Designing a minibinder against a Spirosoma DUF1508 protein

The target was a DUF1508 domain-containing protein from Spirosoma, possibly just one domain of it.

Target sequence: MTYVINIEDGGGKEFYLASDGKLVGLSSTDKQEPQEFKAIKLAMKKMDQLRPKYPPVCRIYAVERVEFDNRRQLLQQPQS

Starting binder, 77 residues: SPSDEWVFQPFLMALRIVRSEEDRQEFLEQAAKRIKRYGVTLEAFLRLAEERVGGDPEKRRALEELFRAALEVAARQ

The two are predicted to dock like this:
């Protein structure tokens, strides 16, 4: 079980933290590999490092990798 | 306040992702550090819980239980 970090801005747009440290839109068609954390402790420590880089309105949170994969797939909408 | 919100958010996350006692203890240790750093009281926490989960008494109870456990950990750090 691994975790991934998501960030949601004040307008509700969702992003994830990619393995190279950049934010990628959760609905982006350019699928990047998310940074994965093997334990909740590691994810929460990373969230603390990220907090000062983003305005307080941004939600910074962890999700399980499986839930992240499902959400990204849903948002990347097939045209049908 | 932003500090209160930052301490509060991980508890909502934990309701979704904490499944085992090991994960629970790891979460509580990290949450306790935030409580100590920012000084969030039970009263402030419960006000945010009411605002964010509305009238869901099971979620409010679960959030309160987790926060009280984190306070106990914080007292021992």
């Amino acid at each position: 079980m691994t975790y991934v970090i998501n960030i949601e801005d004040g307008g509700g747009k969702e992003f994830y933290l990619a393995s190279d440290g950049k934010l990628v839109g959760l609905s982006s068609t350019d699928k990047q590999e998310p940074q994965e954390f093997k334990a909740i402790k590691l994810a929460m420590k990373k969230m603390d490092q990220l907090r000062p880089k983003y305005p307080p309105v941004c939600r910074i949170y962890a999700v399980e990798r499986v839930e992240f994969d499902n959400r990204r797939q849903l948002l990347q909408q097939p045209q049908s | 306040s932003p500090s209160d919100e930052w301490v509060f958010q991980p508890f909502l996350m934990a309701l979704r992702i904490v499944r085992s006692e090991e994960d629970r203890q790891e979460f509580l240790e990290q949450a306790a550090k935030r409580i100590k750093r920012y000084g969030v009281t039970l009263e402030a926490f419960l006000r945010l819980a009411e605002e964010r989960v509305g009238g869901d008494p099971e979620k409010r109870r679960a959030l309160e239980e987790l926060f009280r456990a984190a306070l106990e950990v914080a007292a021992r750090q």

The site combined a helical face of the target, from Ile40 to Arg51, with strand residues including Tyr3 and Arg59 to Glu64. The binder lay against it with its first two helices. All structures and effects on binding came from computational prediction, and none was measured. Each candidate was made from the baseline, the best design so far, and compared with it.

1. F11H/Q30E was predicted to weaken binding greatly, leaving no reliable pose. Binder Phe11 had made no steady contact, whereas Gln30, in helix 2, had rested on target Lys41 and Met44. Burying a charge against methionine may have been costly, though the two replacements were not separated.

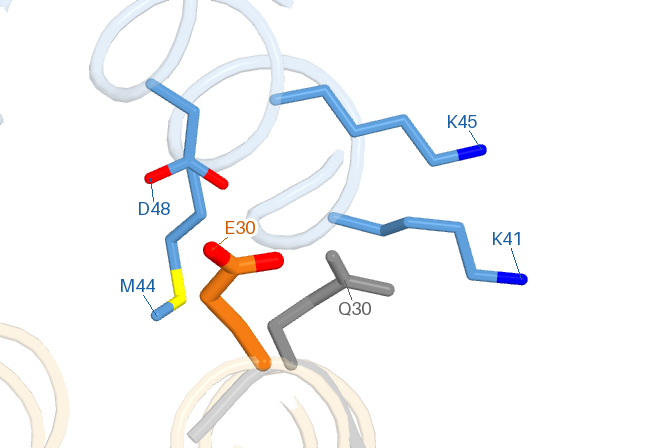
Q30E overlaid on the earlier pose near target Lys41, Met44, Lys45 and Asp48, with the old side chain gray, the new one orange and target residues blue. These views use one predicted model apiece and draw its polar contacts as dashes; a bond that most other predictions lack is treated as absent in the text.

2. After W6Q/M13I, predicted binding deteriorated sharply, and the binder could not be placed with confidence. In helix 1, Trp6 had covered target Met47, Arg51 and Ile60, while Met13 reached target Met44, Met47, Tyr61 and Ala62. A polar glutamine and a shorter, branched isoleucine probably covered this nonpolar surface poorly.

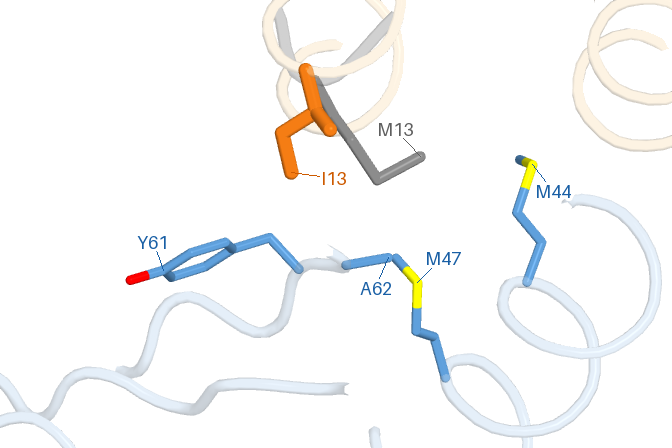
M13I overlaid on the earlier pose, with target Met44, Met47, Tyr61 and Ala62.

3. Q30H/R34V against the baseline gave the predicted advantage to the baseline. The pose became uncertain. Valine could not reproduce the salt bridge from binder Arg34 to target Asp48, and a histidine ring may have fitted less well than glutamine against target Lys41 and Met44.

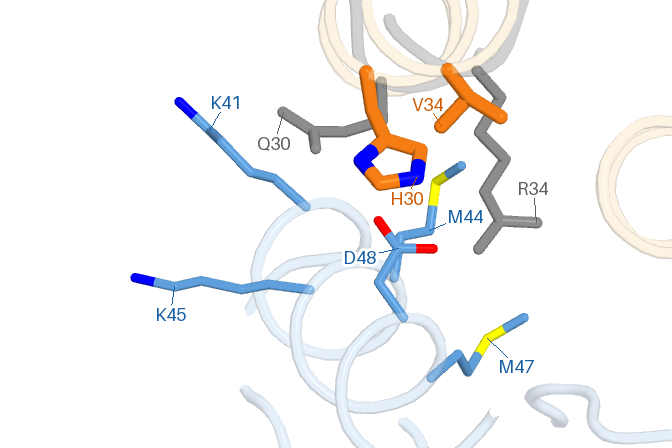
Q30H/R34V with target Lys41, Met44, Lys45, Met47 and Asp48.

4. With P2K/E26Y in the sequence, expected affinity was much lower, and no dependable pose emerged. Binder Pro2 had touched target Pro56, and Glu26 had lain along target Lys41. Either losing the proline contact or exchanging an acid for a bulky ring beside that lysine could have been responsible.

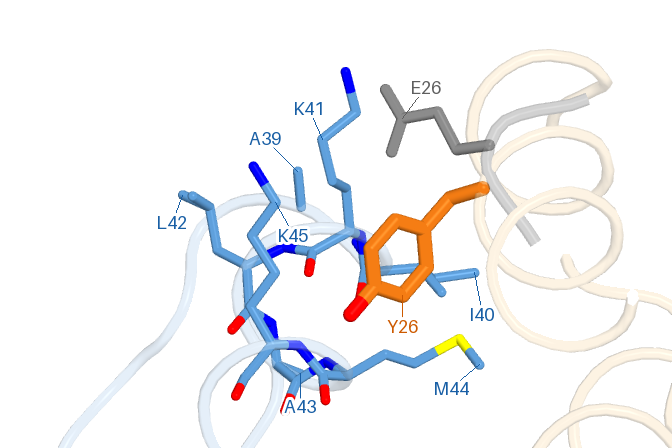
E26Y overlaid on the earlier pose, with target Ala39 through Lys45.

5. R19M/E29K was a major setback for predicted binding, with no settled pose. Binder Arg19, in the loop between the helices, had only grazed target Glu64, and Glu29 had no consistent partner. Such sparse contacts did not explain the loss, although removing a positive charge near Glu64 may have mattered.

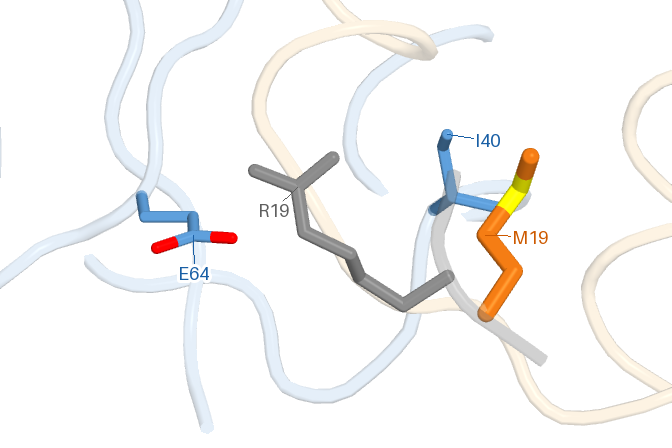
R19M with target Ile40 and Glu64.

6. The binder was changed by R19M/Q30F, and severe impairment of modelled binding followed. Again the placement was unreliable. The binder's loop lost the same charge, while a rigid phenyl ring replaced the flexible amide against target Lys41 and Met44. The recurrence cast suspicion on R19M without isolating it.

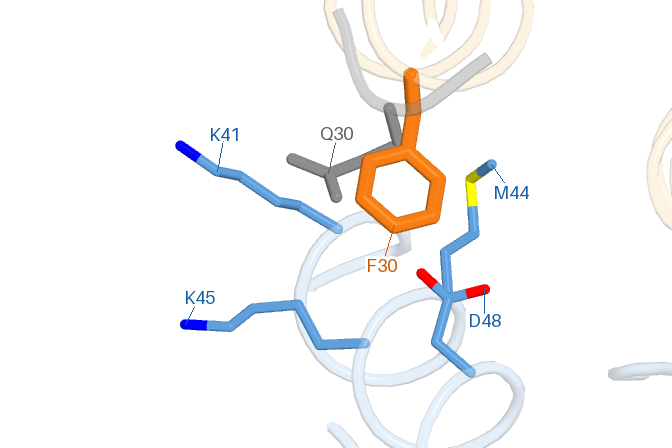
Q30F with target Lys41, Met44, Lys45 and Asp48.

7. D23Q improved predicted binding. In helix 2, Asp23 had hydrogen-bonded to target Tyr3; Gln23 kept that bond and also packed against target Ile40. The extra methylene and the absence of charge plausibly suited a spot where a hydroxyl adjoined a hydrophobic side chain. This candidate became the baseline.

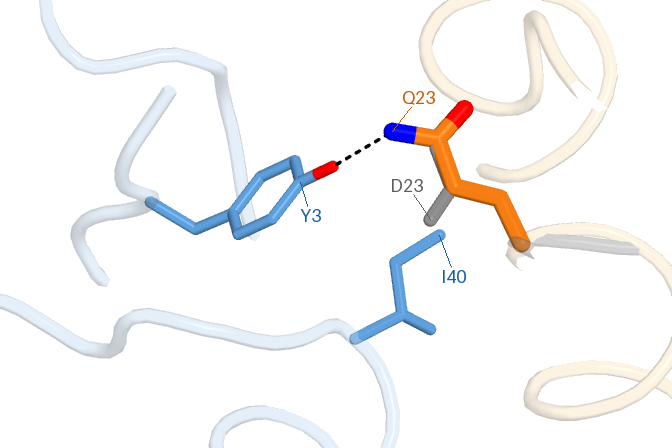
D23Q with target Tyr3 and Ile40.

8. After F11H/L12E, computed binding improved, and both replacements were carried forward. Binder His11, like Phe11, made no steady contact, and Glu12 just brushed target Arg59, where Leu12 had had no partner. Elsewhere, binder Trp6 gained a hydrogen bond to target Asp48, while Gln9 lost its packing on Arg59. Charge attraction or a small shift in seating may have helped. The tolerance of His11 here pointed toward Q30E as the trouble in candidate 1.

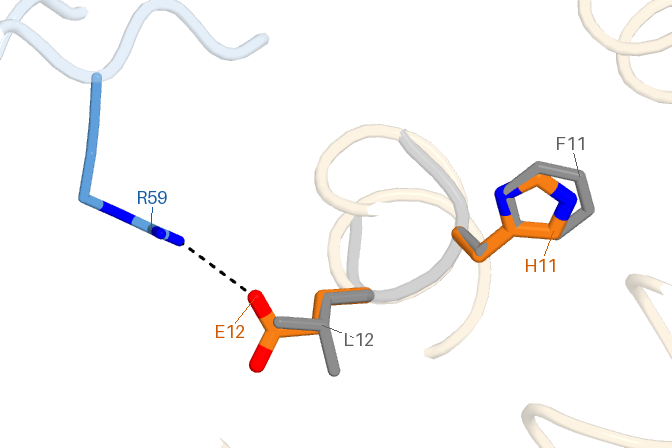
F11H/L12E with target Arg59.

9. F27Y against the baseline left the baseline far ahead in predicted binding. Binder Tyr27 packed on target Met44 as Phe27 had, and binder Gln9 regained target Arg59, so the contacts did not account for the drop. Perhaps the added hydroxyl was poorly accommodated in nonpolar surroundings.

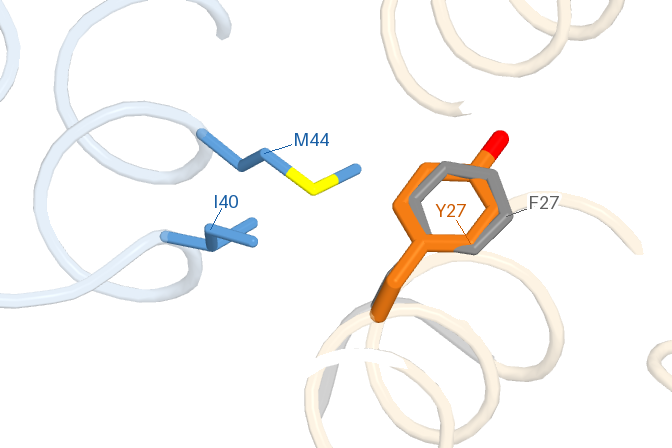
F27Y with target Ile40 and Met44.

10. Once R16N/E26Y was in place, expected affinity fell steeply and the pose was no longer trustworthy. Binder Arg16 had formed a salt bridge with target Glu67, which asparagine could not supply. Binder Glu26 by now both packed on target Lys41 and hydrogen-bonded to its backbone, an arrangement that probably suited a carboxylate better than a phenol.

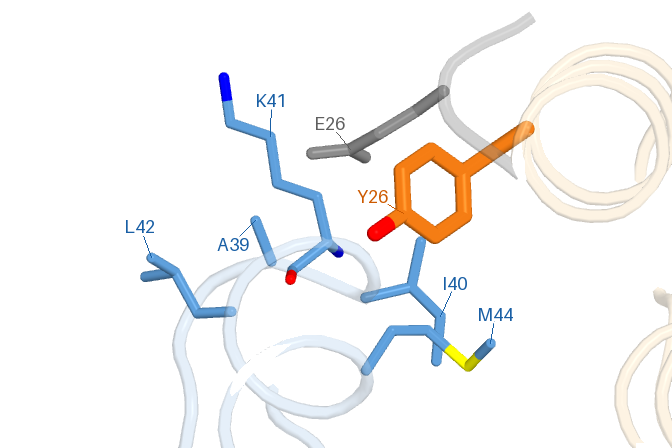
E26Y with target Ala39, Ile40, Lys41, Leu42 and Met44.

11. I17V/F27L was a large setback for modelled binding, yielding no convincing pose. Binder Ile17 had nestled among target Tyr3, Ile40, Val63 and Glu64, with Phe27 against target Met44. Both replacements stayed hydrophobic but were smaller, suggesting that the interface needed volume as well as nonpolar character.

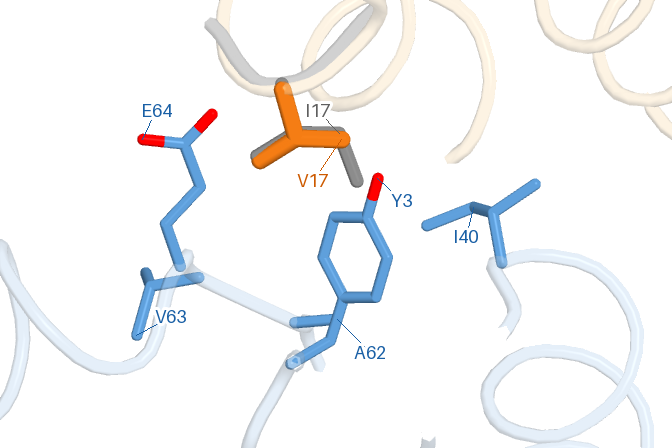
I17V with target Tyr3, Ile40, Ala62, Val63 and Glu64.

12. The binder was changed by P10Q/R19K, and predicted binding was enhanced. Gln10 packed on target Met44, which Pro10 had scarcely reached. Lys19 preserved the salt bridge to target Glu64 that Arg19 had by then formed. Binder Ile17 also gained target Ala62, and Arg34 gained Met44. Removing a proline may have relaxed helix 1, but neither replacement could be credited alone. Both entered the baseline.

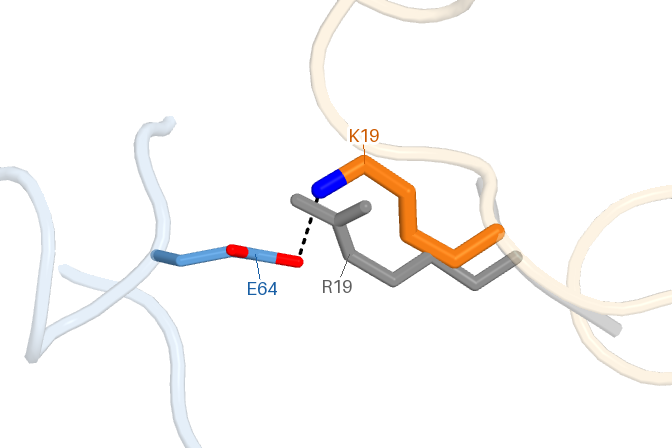
R19K with target Glu64.

13. Q10V/M13W markedly weakened predicted binding. Binder Val10 lost hold of target Met44, while Trp13 added it to Met13's partners, target Met47, Tyr61 and Ala62. Binder Glu26 gained a hydrogen bond to the backbone of target Ile40, but Ile17 lost Ala62. The large indole may have disturbed the neighbouring packing.

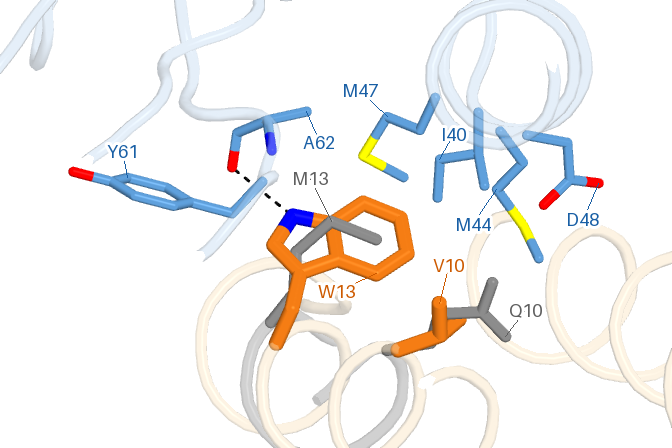
Q10V/M13W with target Ile40, Met44, Met47, Asp48, Tyr61 and Ala62.

14. After M13F, computed binding deteriorated. Binder Phe13 touched the same target residues as methionine, Met47, Tyr61 and Ala62, so no lost partner explained it. Together with the isoleucine and tryptophan candidates, this suggested that a flexible, unbranched chain best fitted between the target's helix and strand.

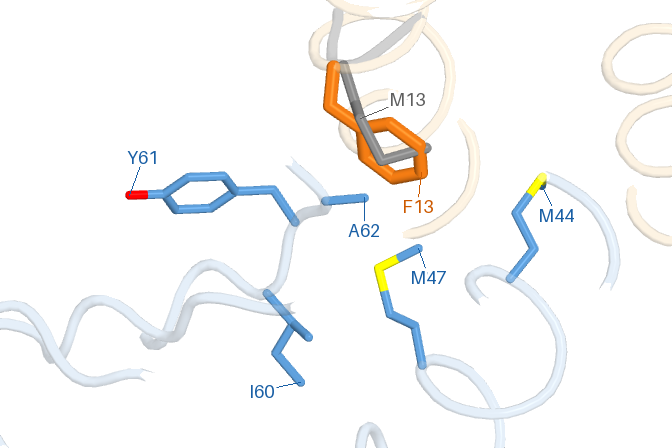
M13F with target Met44, Met47, Ile60, Tyr61 and Ala62.

15. K19E/F27L against the baseline gave the baseline a wide predicted advantage. No credible pose remained. Binder Glu19 put an acid where lysine had paired with target Glu64, inviting repulsion, and Leu27 again withdrew the aromatic ring from target Met44. Either could have sufficed.

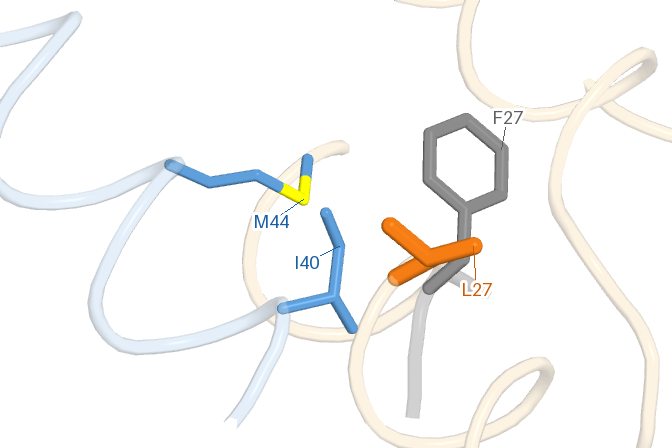
F27L with target Ile40 and Met44.

16. With R16Y/E26R in the sequence, expected affinity was far lower. Binder Arg16 had by now only skimmed target Tyr61 and Val63, and Tyr16 held no steady contact. Glu26 had packed on target Ile40 and Lys41 and bonded to the Lys41 backbone, whereas Arg26 merely grazed Ile40, perhaps repelled by the lysine. Binder Arg34 gained a hydrogen bond to the target's Met44 backbone, but Lys19 lost its salt bridge and Gln23 its packing on Ile40.

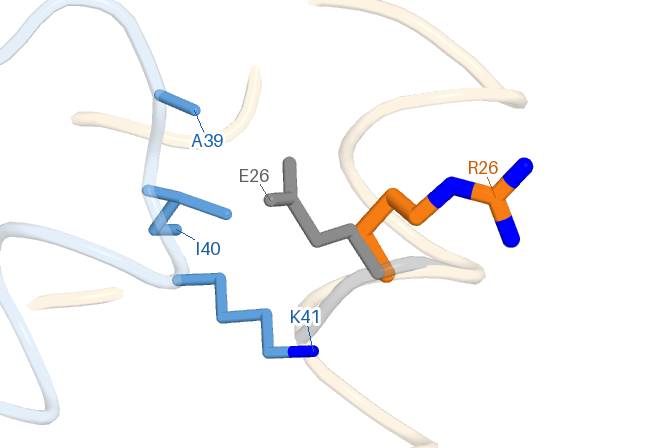
E26R with target Ala39, Ile40 and Lys41.

17. Q30N was a substantial setback for predicted binding. Binder Asn30 still lay against target Lys41 and Met44, but Glu26, one turn away, lost its hydrogen bond to the Lys41 backbone. Shortening the side chain by one methylene may have altered how helix 2 sat.

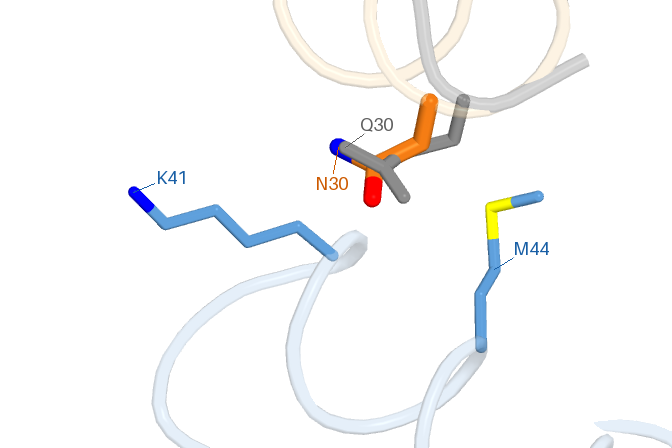
Q30N with target Lys41 and Met44.

The best design overall was candidate 12, carrying P10Q/F11H/L12E/R19K/D23Q. Its interface was modelled with confidence, and its predicted binding was far better than the starting binder's.

Final sequence: SPSDEWVFQQHEMALRIVKSEEQRQEFLEQAAKRIKRYGVTLEAFLRLAEERVGGDPEKRRALEELFRAALEVAARQ

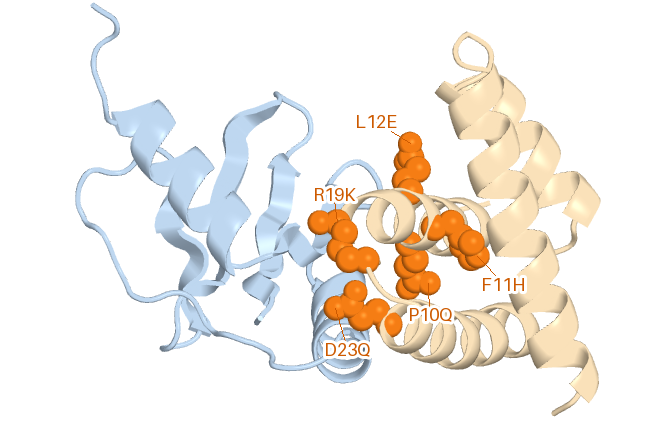
The final complex, with the target pale blue, the binder pale orange and side chains differing from the start as orange spheres.

The predictions favored a closely fitted nonpolar centre. Binder Trp6 covered target Met47, Arg51 and Ile60 and hydrogen-bonded to Asp48; a flexible Met13 lay against target Met47, Tyr61 and Ala62; and Ile17 met target Tyr3, Ile40 and Ala62. Target Met44 was surrounded by the binder's Phe27 ring and the long side chains of Gln10, Gln30 and Arg34.

Around that centre, they favored polar groups with matching reach and charge: binder Gln23 for target Tyr3 and Ile40, Glu26 for the Lys41 backbone, a positive residue at 19 for Glu64, and Arg34 and Arg37 for Asp48.

The clearest things to avoid, each tested alone, were phenylalanine at binder position 13, tyrosine at 27 and asparagine at 30. Paired replacements also argued, less directly, against shrinking the hydrophobic residues, removing the positive charge at 19, or putting tyrosine or arginine at 26. Even conservative replacements that kept their own contacts could lower predicted binding considerably.